Q: The target is flavodoxin from Inconstantimicrobium porci.

Target sequence: MRCHMKKICIIYWSCGGAVETLAKEMKKTAESLGESVLMKNVQDAEMVDVSDAEVIVLGSPSMNDGMIEQYDMEPFVDNLKNLKNKDKQVILYGTCAFSEDDFLDVWEKRLTDYGFNVVGKIAIKDSGSEEEIRMCRNIIGENC

Starting minibinder: NTREELKEVAIEYLKEKYPDTPGSRVEGLLRHFDHRDEYIYEFVRNDFGDESFAERIIEILRSQ

Predicted structure:
Amino acid sequence: MRCHMKKICIIYWSCGGAVETLAKEMKKTAESLGESVLMKNVQDAEMVDVSDAEVIVLGSPSMNDGMIEQYDMEPFVDNLKNLKNKDKQVILYGTCAFSEDDFLDVWEKRLTDYGFNVVGKIAIKDSGSEEEIRMCRNIIGENC
Amino acid sequence: NTREELKEVAIEYLKEKYPDTPGSRVEGLLRHFDHRDEYIYEFVRNDFGDESFAERIIEILRSQ
């Protein structure tokens, strides 16, 4: 019996740090499972990249005060409210300095209010430790 | 503008510490250097996972 190959889109903001490292690990994991993966920094991403995908992974470092990255990711996410087909699974991840940072919860509520199905959230505090990388691989395996 | 010169110094430091960072991503980061220092510190610290690097960036942006 063949599994359906899912089309996965990983869109993130990073200047080459932990958020990008985690995106690469999730891409590798999804490809090892036979899935089709598009991975882009948000500066290069377009709405069609999201529209064509069945699973959307969005990543950002925390910018404090419940905010995601404000110059590229924020307007991209704002534009997602206008997407016609929201029948997609969404995974949110990102880096923060402390456990009380609720930016992923704020992000989840926003996307849920837009009509998306958020199926996972991963907050990373240790720059992509082996355990945090494993958590990212597991959520990809569970939802792909 | 002294702030603009300090941004150039901060970017040179970034390139020394993290030489693999693409130029387009450096440009994206530079836009954040116009925010208040607390936002810059947390944003740099969170993406790089490197507290001493973030502290040094702020030191550079505040120097004269």

A: All structures and binding outcomes here are computed predictions, not measurements.

Q: What does D47→Y do to the binder?

A: Predicted affinity is lower. The aspartate, in helix 3, hydrogen-bonds to target S14 and the backbone of the adjoining loop. With tyrosine, no reliable binding arrangement emerges, suggesting that this loop suits a small acceptor better than a bulky ring. The starting sequence remains the working design.

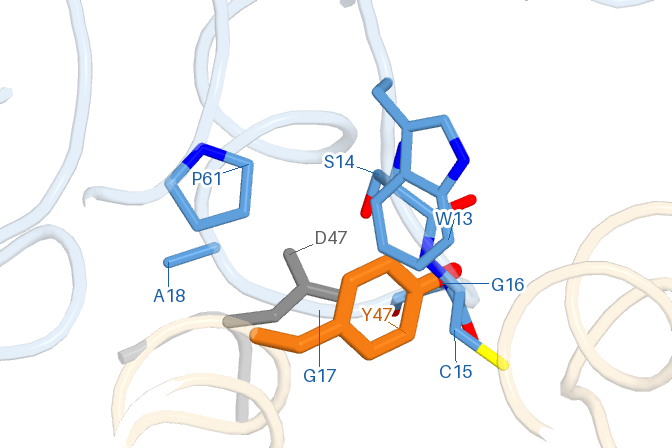
D47→Y overlaid on the earlier pose near target S14 to A18, with the old side chain gray, the new one orange and target residues blue. These views use one predicted model apiece and draw its polar contacts as dashes; some don't hold up in repeat predictions, and the text doesn't count them.

Q: What about H32→S, in helix 2?

A: The modelled interaction is about the same, so histidine stays. Serine gives up its contacts with target W13, M63 and Y71 but still hydrogen-bonds to E69. That bond may matter more than the ring, or a new bond from binder Y18 to the target's G16 backbone may compensate.

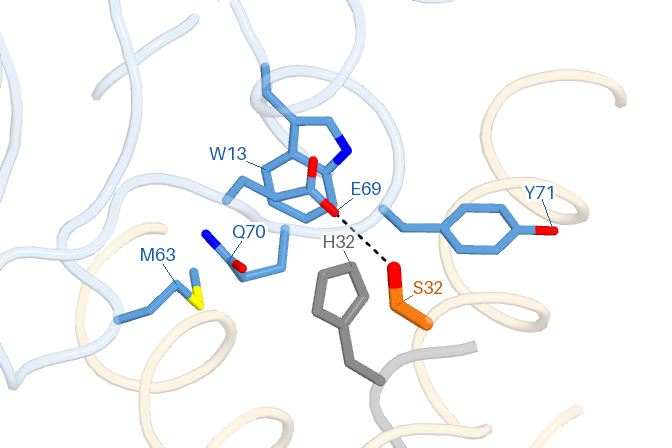
H32→S beside target W13, M63, E69 and Y71.

Q: And R45→F, in helix 3?

A: Predicted affinity hardly changes, and arginine is retained. Both side chains rest against target A97. Phenylalanine also reaches target F98, without evident benefit.

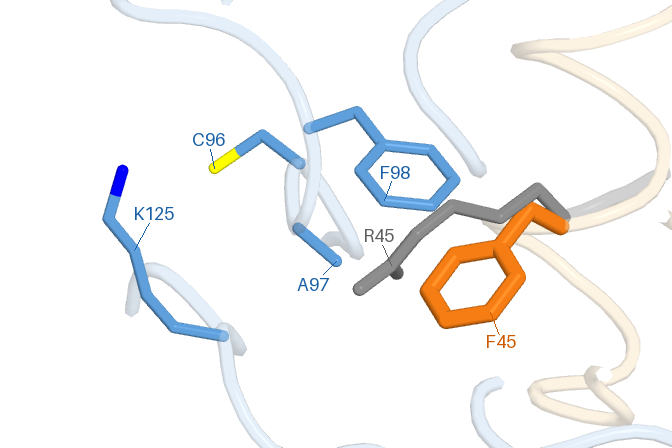
R45→F near target A97 and F98.

Q: How does Y39→T fare?

A: This design is predicted to bind more weakly. The helix 3 tyrosine lies against target N64 and hydrogen-bonds to D65. Threonine may be too short to reach that loop, though the complex is too uncertain to show its contacts.

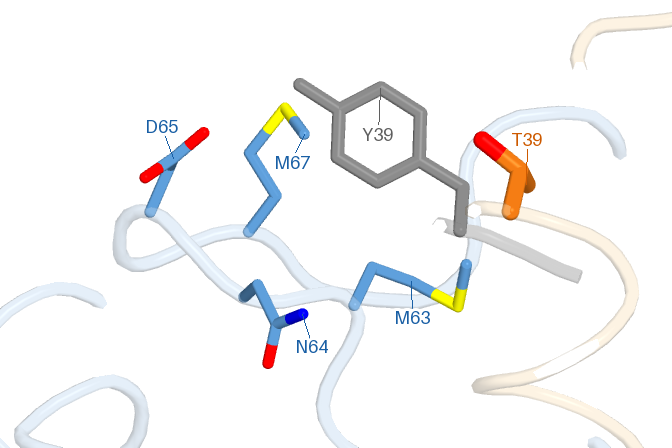
Y39→T with target M63, N64, D65 and M67.

Q: What happens with E38→L/Y39→I?

A: The modelled interaction gets weaker, and the binder has no dependable placement. Binder E38 has no stable target contact to lose, while isoleucine cannot supply tyrosine's hydrogen bond to target D65. That makes position 39 a plausible cause, but the replacements are not separated.

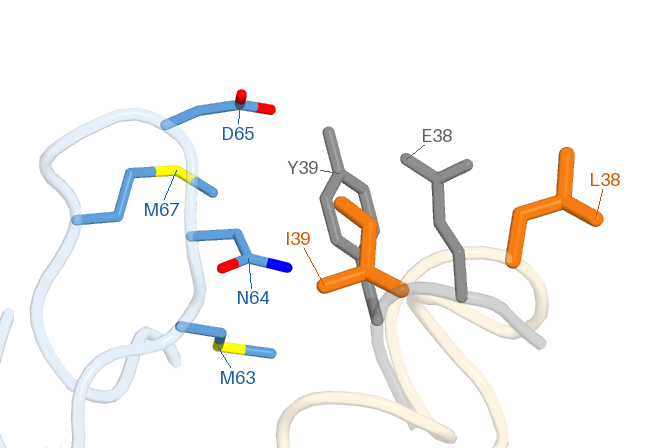
E38→L/Y39→I overlaid on the earlier pose near target N64 and D65.

Q: And R31→W/F48→Y?

A: Predicted affinity falls. In the working design, R31 of helix 2 touches target Y71 and forms a salt bridge with D72, while F48 of helix 3 meets target C15. Tryptophan removes the charge and tyrosine adds a hydroxyl. Either could be responsible, and the new contacts cannot be established.

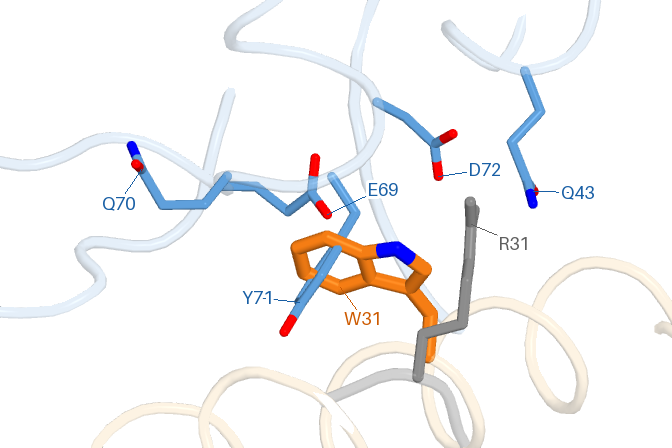
R31→W overlaid on the earlier pose near target Y71 and D72.

Q: What does F43→H do?

A: Binding is predicted to be weaker, with no trustworthy arrangement of the complex. This helix 3 phenylalanine sits among target W13, P61 and E69. The tryptophan and proline offer a largely nonpolar surface, which probably suits polar histidine less well.

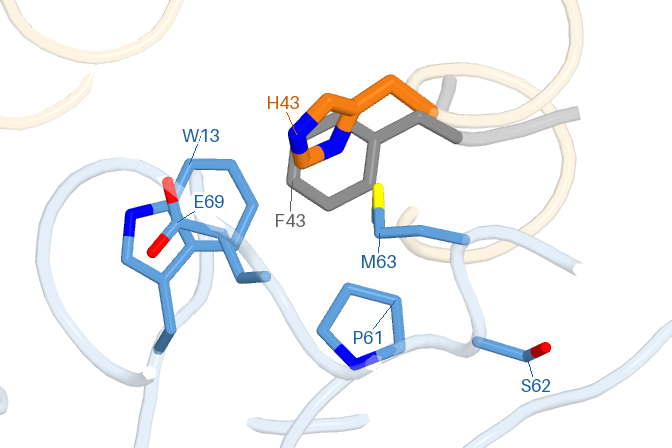
F43→H among target W13, P61, M63 and E69.

Q: How about H35→T/F43→I?

A: This design is predicted to bind more tightly and becomes the working design. Isoleucine keeps phenylalanine's partners and adds target M63. Threonine, in the loop before helix 3, still touches target Y71 but loses histidine's hydrogen bond to it. Elsewhere, binder R45 gains a salt bridge with target D126, and binder D47 a bond to the target's G17 backbone. A branched hydrophobic side chain may seat helix 3 better, but neither replacement can be credited alone.

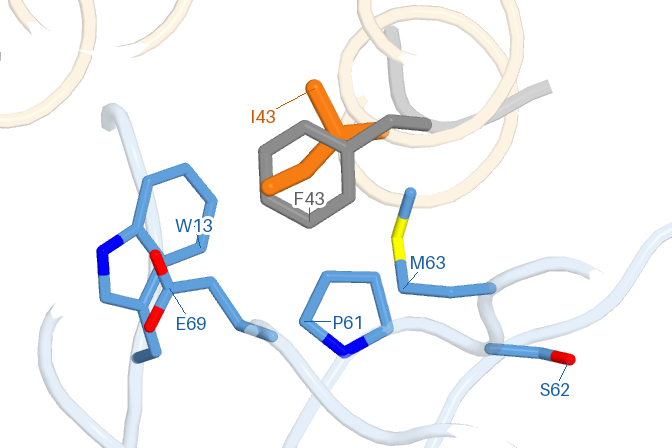
F43→I among target W13, P61, M63 and E69.

Q: On that background, what does Y39→Q do?

A: Predicted affinity is essentially level, so tyrosine stays. By now it only leans on target M63, which glutamine just grazes. With no bond to target D65 at stake, the position may be more tolerant than at the start, or glutamine may simply fit better than threonine or isoleucine.

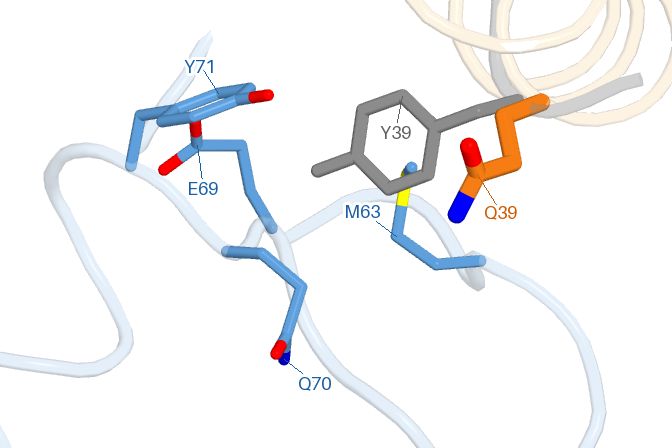
Y39→Q near target M63, E69, Q70 and Y71.

Q: And R45→F in this working design?

A: This time the modelled interaction gets weaker. Contact with target A97 survives, but the salt bridge to D126 goes. The starting design lacks that bridge, which likely explains why the same replacement is neutral there.

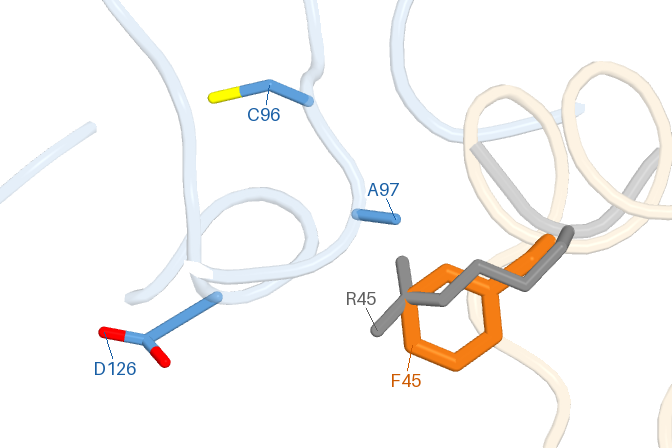
R45→F near target C96, A97 and D126.

Q: What comes of E42→N, in helix 3?

A: Predicted affinity is much higher, and the replacement is carried forward. Glutamate lies against target M63 and N64, whereas the shorter, neutral asparagine touches M63 and hydrogen-bonds to its backbone. Binder R45 trades its salt bridge for a bond to the target's C96 backbone. These backbone bonds may give a closer fit, and removing a negative charge near an acidic target loop may also help.

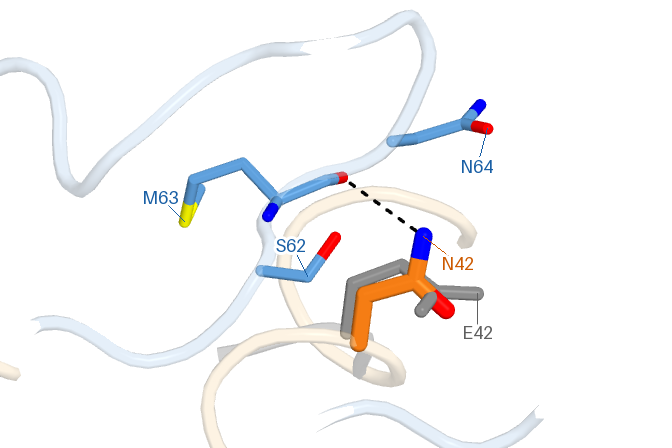
E42→N beside target S62, M63 and N64.

Q: What about S24→R, in helix 2?

A: The modelled interaction gets stronger, so arginine joins the working design. Serine bonds to target Q43 only through its own backbone. Arginine keeps that bond, lies along Q43, bonds to its backbone and forms a salt bridge with target D44. Its length and positive charge seem well matched to this acidic spot. Binder Y39 also regains its bond to target D65.

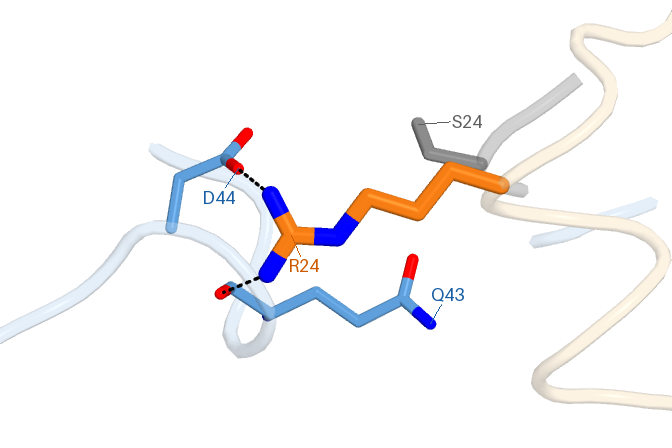
S24→R beside target Q43 and D44.

Q: How does E51→K, in helix 4, turn out?

A: The design is predicted to bind much more weakly. Neither residue makes a lasting target contact. Other contacts shift, with binder R25 losing its bond to target Q43 and binder L29 leaving target W13, but there are gains too. The contacts do not readily explain so large a drop.

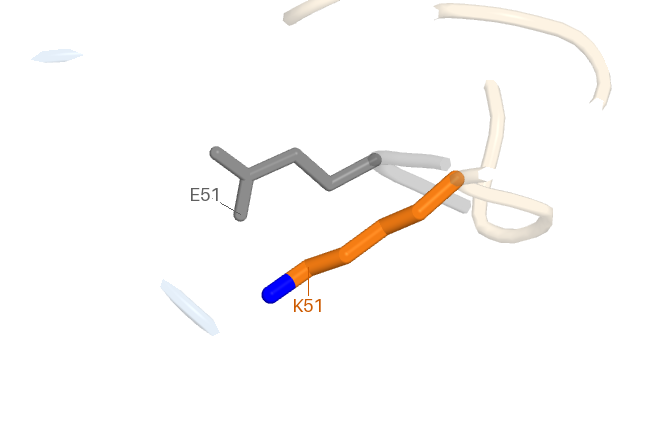
E51→K with the old binder overlaid on the new pose and no target residue near enough to draw.

Q: And R24→L?

A: Predicted affinity is lower. Leucine makes no consistent target contact, so the bonds to target Q43 and the bridge to D44 disappear, and neighbouring binder R25 also loses its bond to Q43. This supports the idea that arginine contributes charge and hydrogen bonding rather than bulk alone.

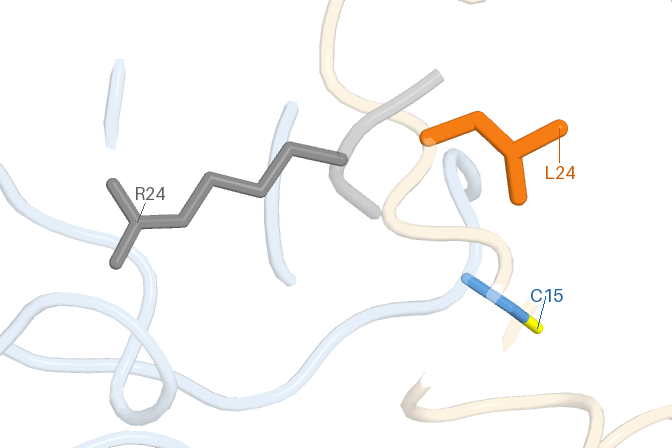
R24→L with the old binder overlaid on the new pose and target C15 drawn.

Q: What does G49→P do, in the loop after helix 3?

A: The modelled interaction gets far weaker. Glycine only brushes target S127, while proline presses against target A18. Despite some new contacts, binder R24 and R25 lose bonds to target Q43. Proline's rigid ring may distort the turn or crowd the target loop, shifting the binder.

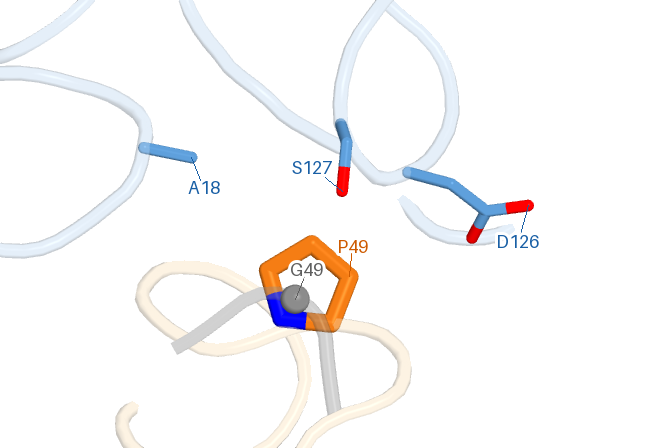
G49→P near target A18, D126 and S127.

Q: What about H32→Y?

A: Predicted affinity drops sharply. Tyrosine keeps histidine's partners, including the bond to target E69, and adds W13 and a bond to the Q70 backbone. However, binder T21, R24 and L29 lose interactions with target C15, Q43 and W13, respectively. Since serine is tolerated in the starting design, the larger ring may be displacing helix 2.

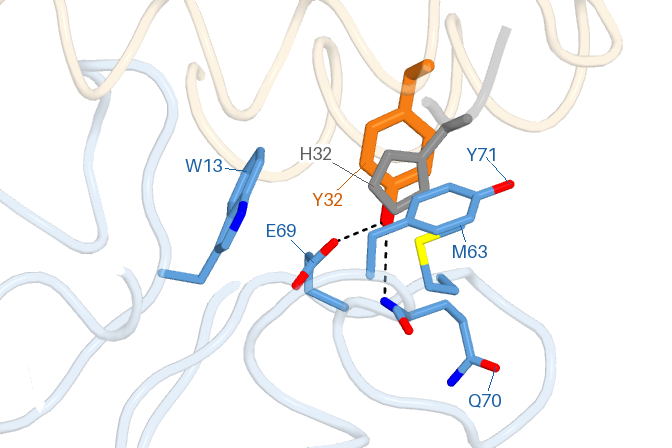
H32→Y among target W13, M63, E69, Q70 and Y71.

Q: And V26→F/N46→M?

A: Much weaker binding is predicted. In helix 2, phenylalanine makes fuller contact with target C15 than valine does. In helix 3, methionine loses asparagine's bonds to the target's S62 and A97 backbone. It lies against target T95 and K125, and its own backbone bond moves from T95 to S127. Losing the amide is a plausible cause, but the added bulk at position 26 cannot be ruled out.

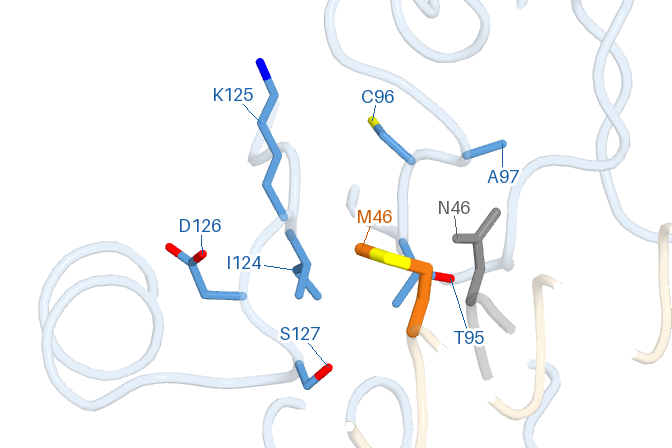
N46→M near target T95, A97, K125 and S127.

Q: Which design comes out best overall?

A: The one carrying S24→R/H35→T/E42→N/F43→I. It is predicted to bind far more tightly than the start, with a confidently modelled interface.

Final sequence: NTREELKEVAIEYLKEKYPDTPGRRVEGLLRHFDTRDEYIYNIVRNDFGDESFAERIIEILRSQ

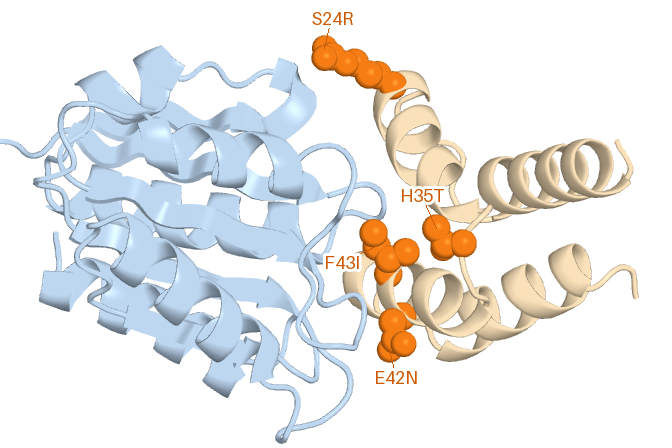
The final complex, with the target pale blue, the binder pale orange and side chains that differ from the start as orange spheres.

Q: What does this target want from a binder?

A: Along binder helix 3, the predictions favor compact polar side chains facing the target's loops: D47 bonding to S14 and the backbone after it, N46 bonding to the S62 and A97 backbone, and a neutral N42 against M63. They also favor a hydrophobic residue such as isoleucine at 43, against target W13, P61 and M63.

On helix 2, they favor arginine at 24 for target Q43 and D44. The best model also has binder R25 and R31 pairing with target D44 and D72, and binder H32 and Y39 hydrogen-bonding to target E69 and D65.

They disfavor tyrosine at binder positions 32 and 47, histidine at 43, threonine at 39, leucine at 24, proline at 49 and lysine at 51, as well as phenylalanine at 45 when it costs a salt bridge. Extra contacts at one position are best weighed against what the rest of the interface loses.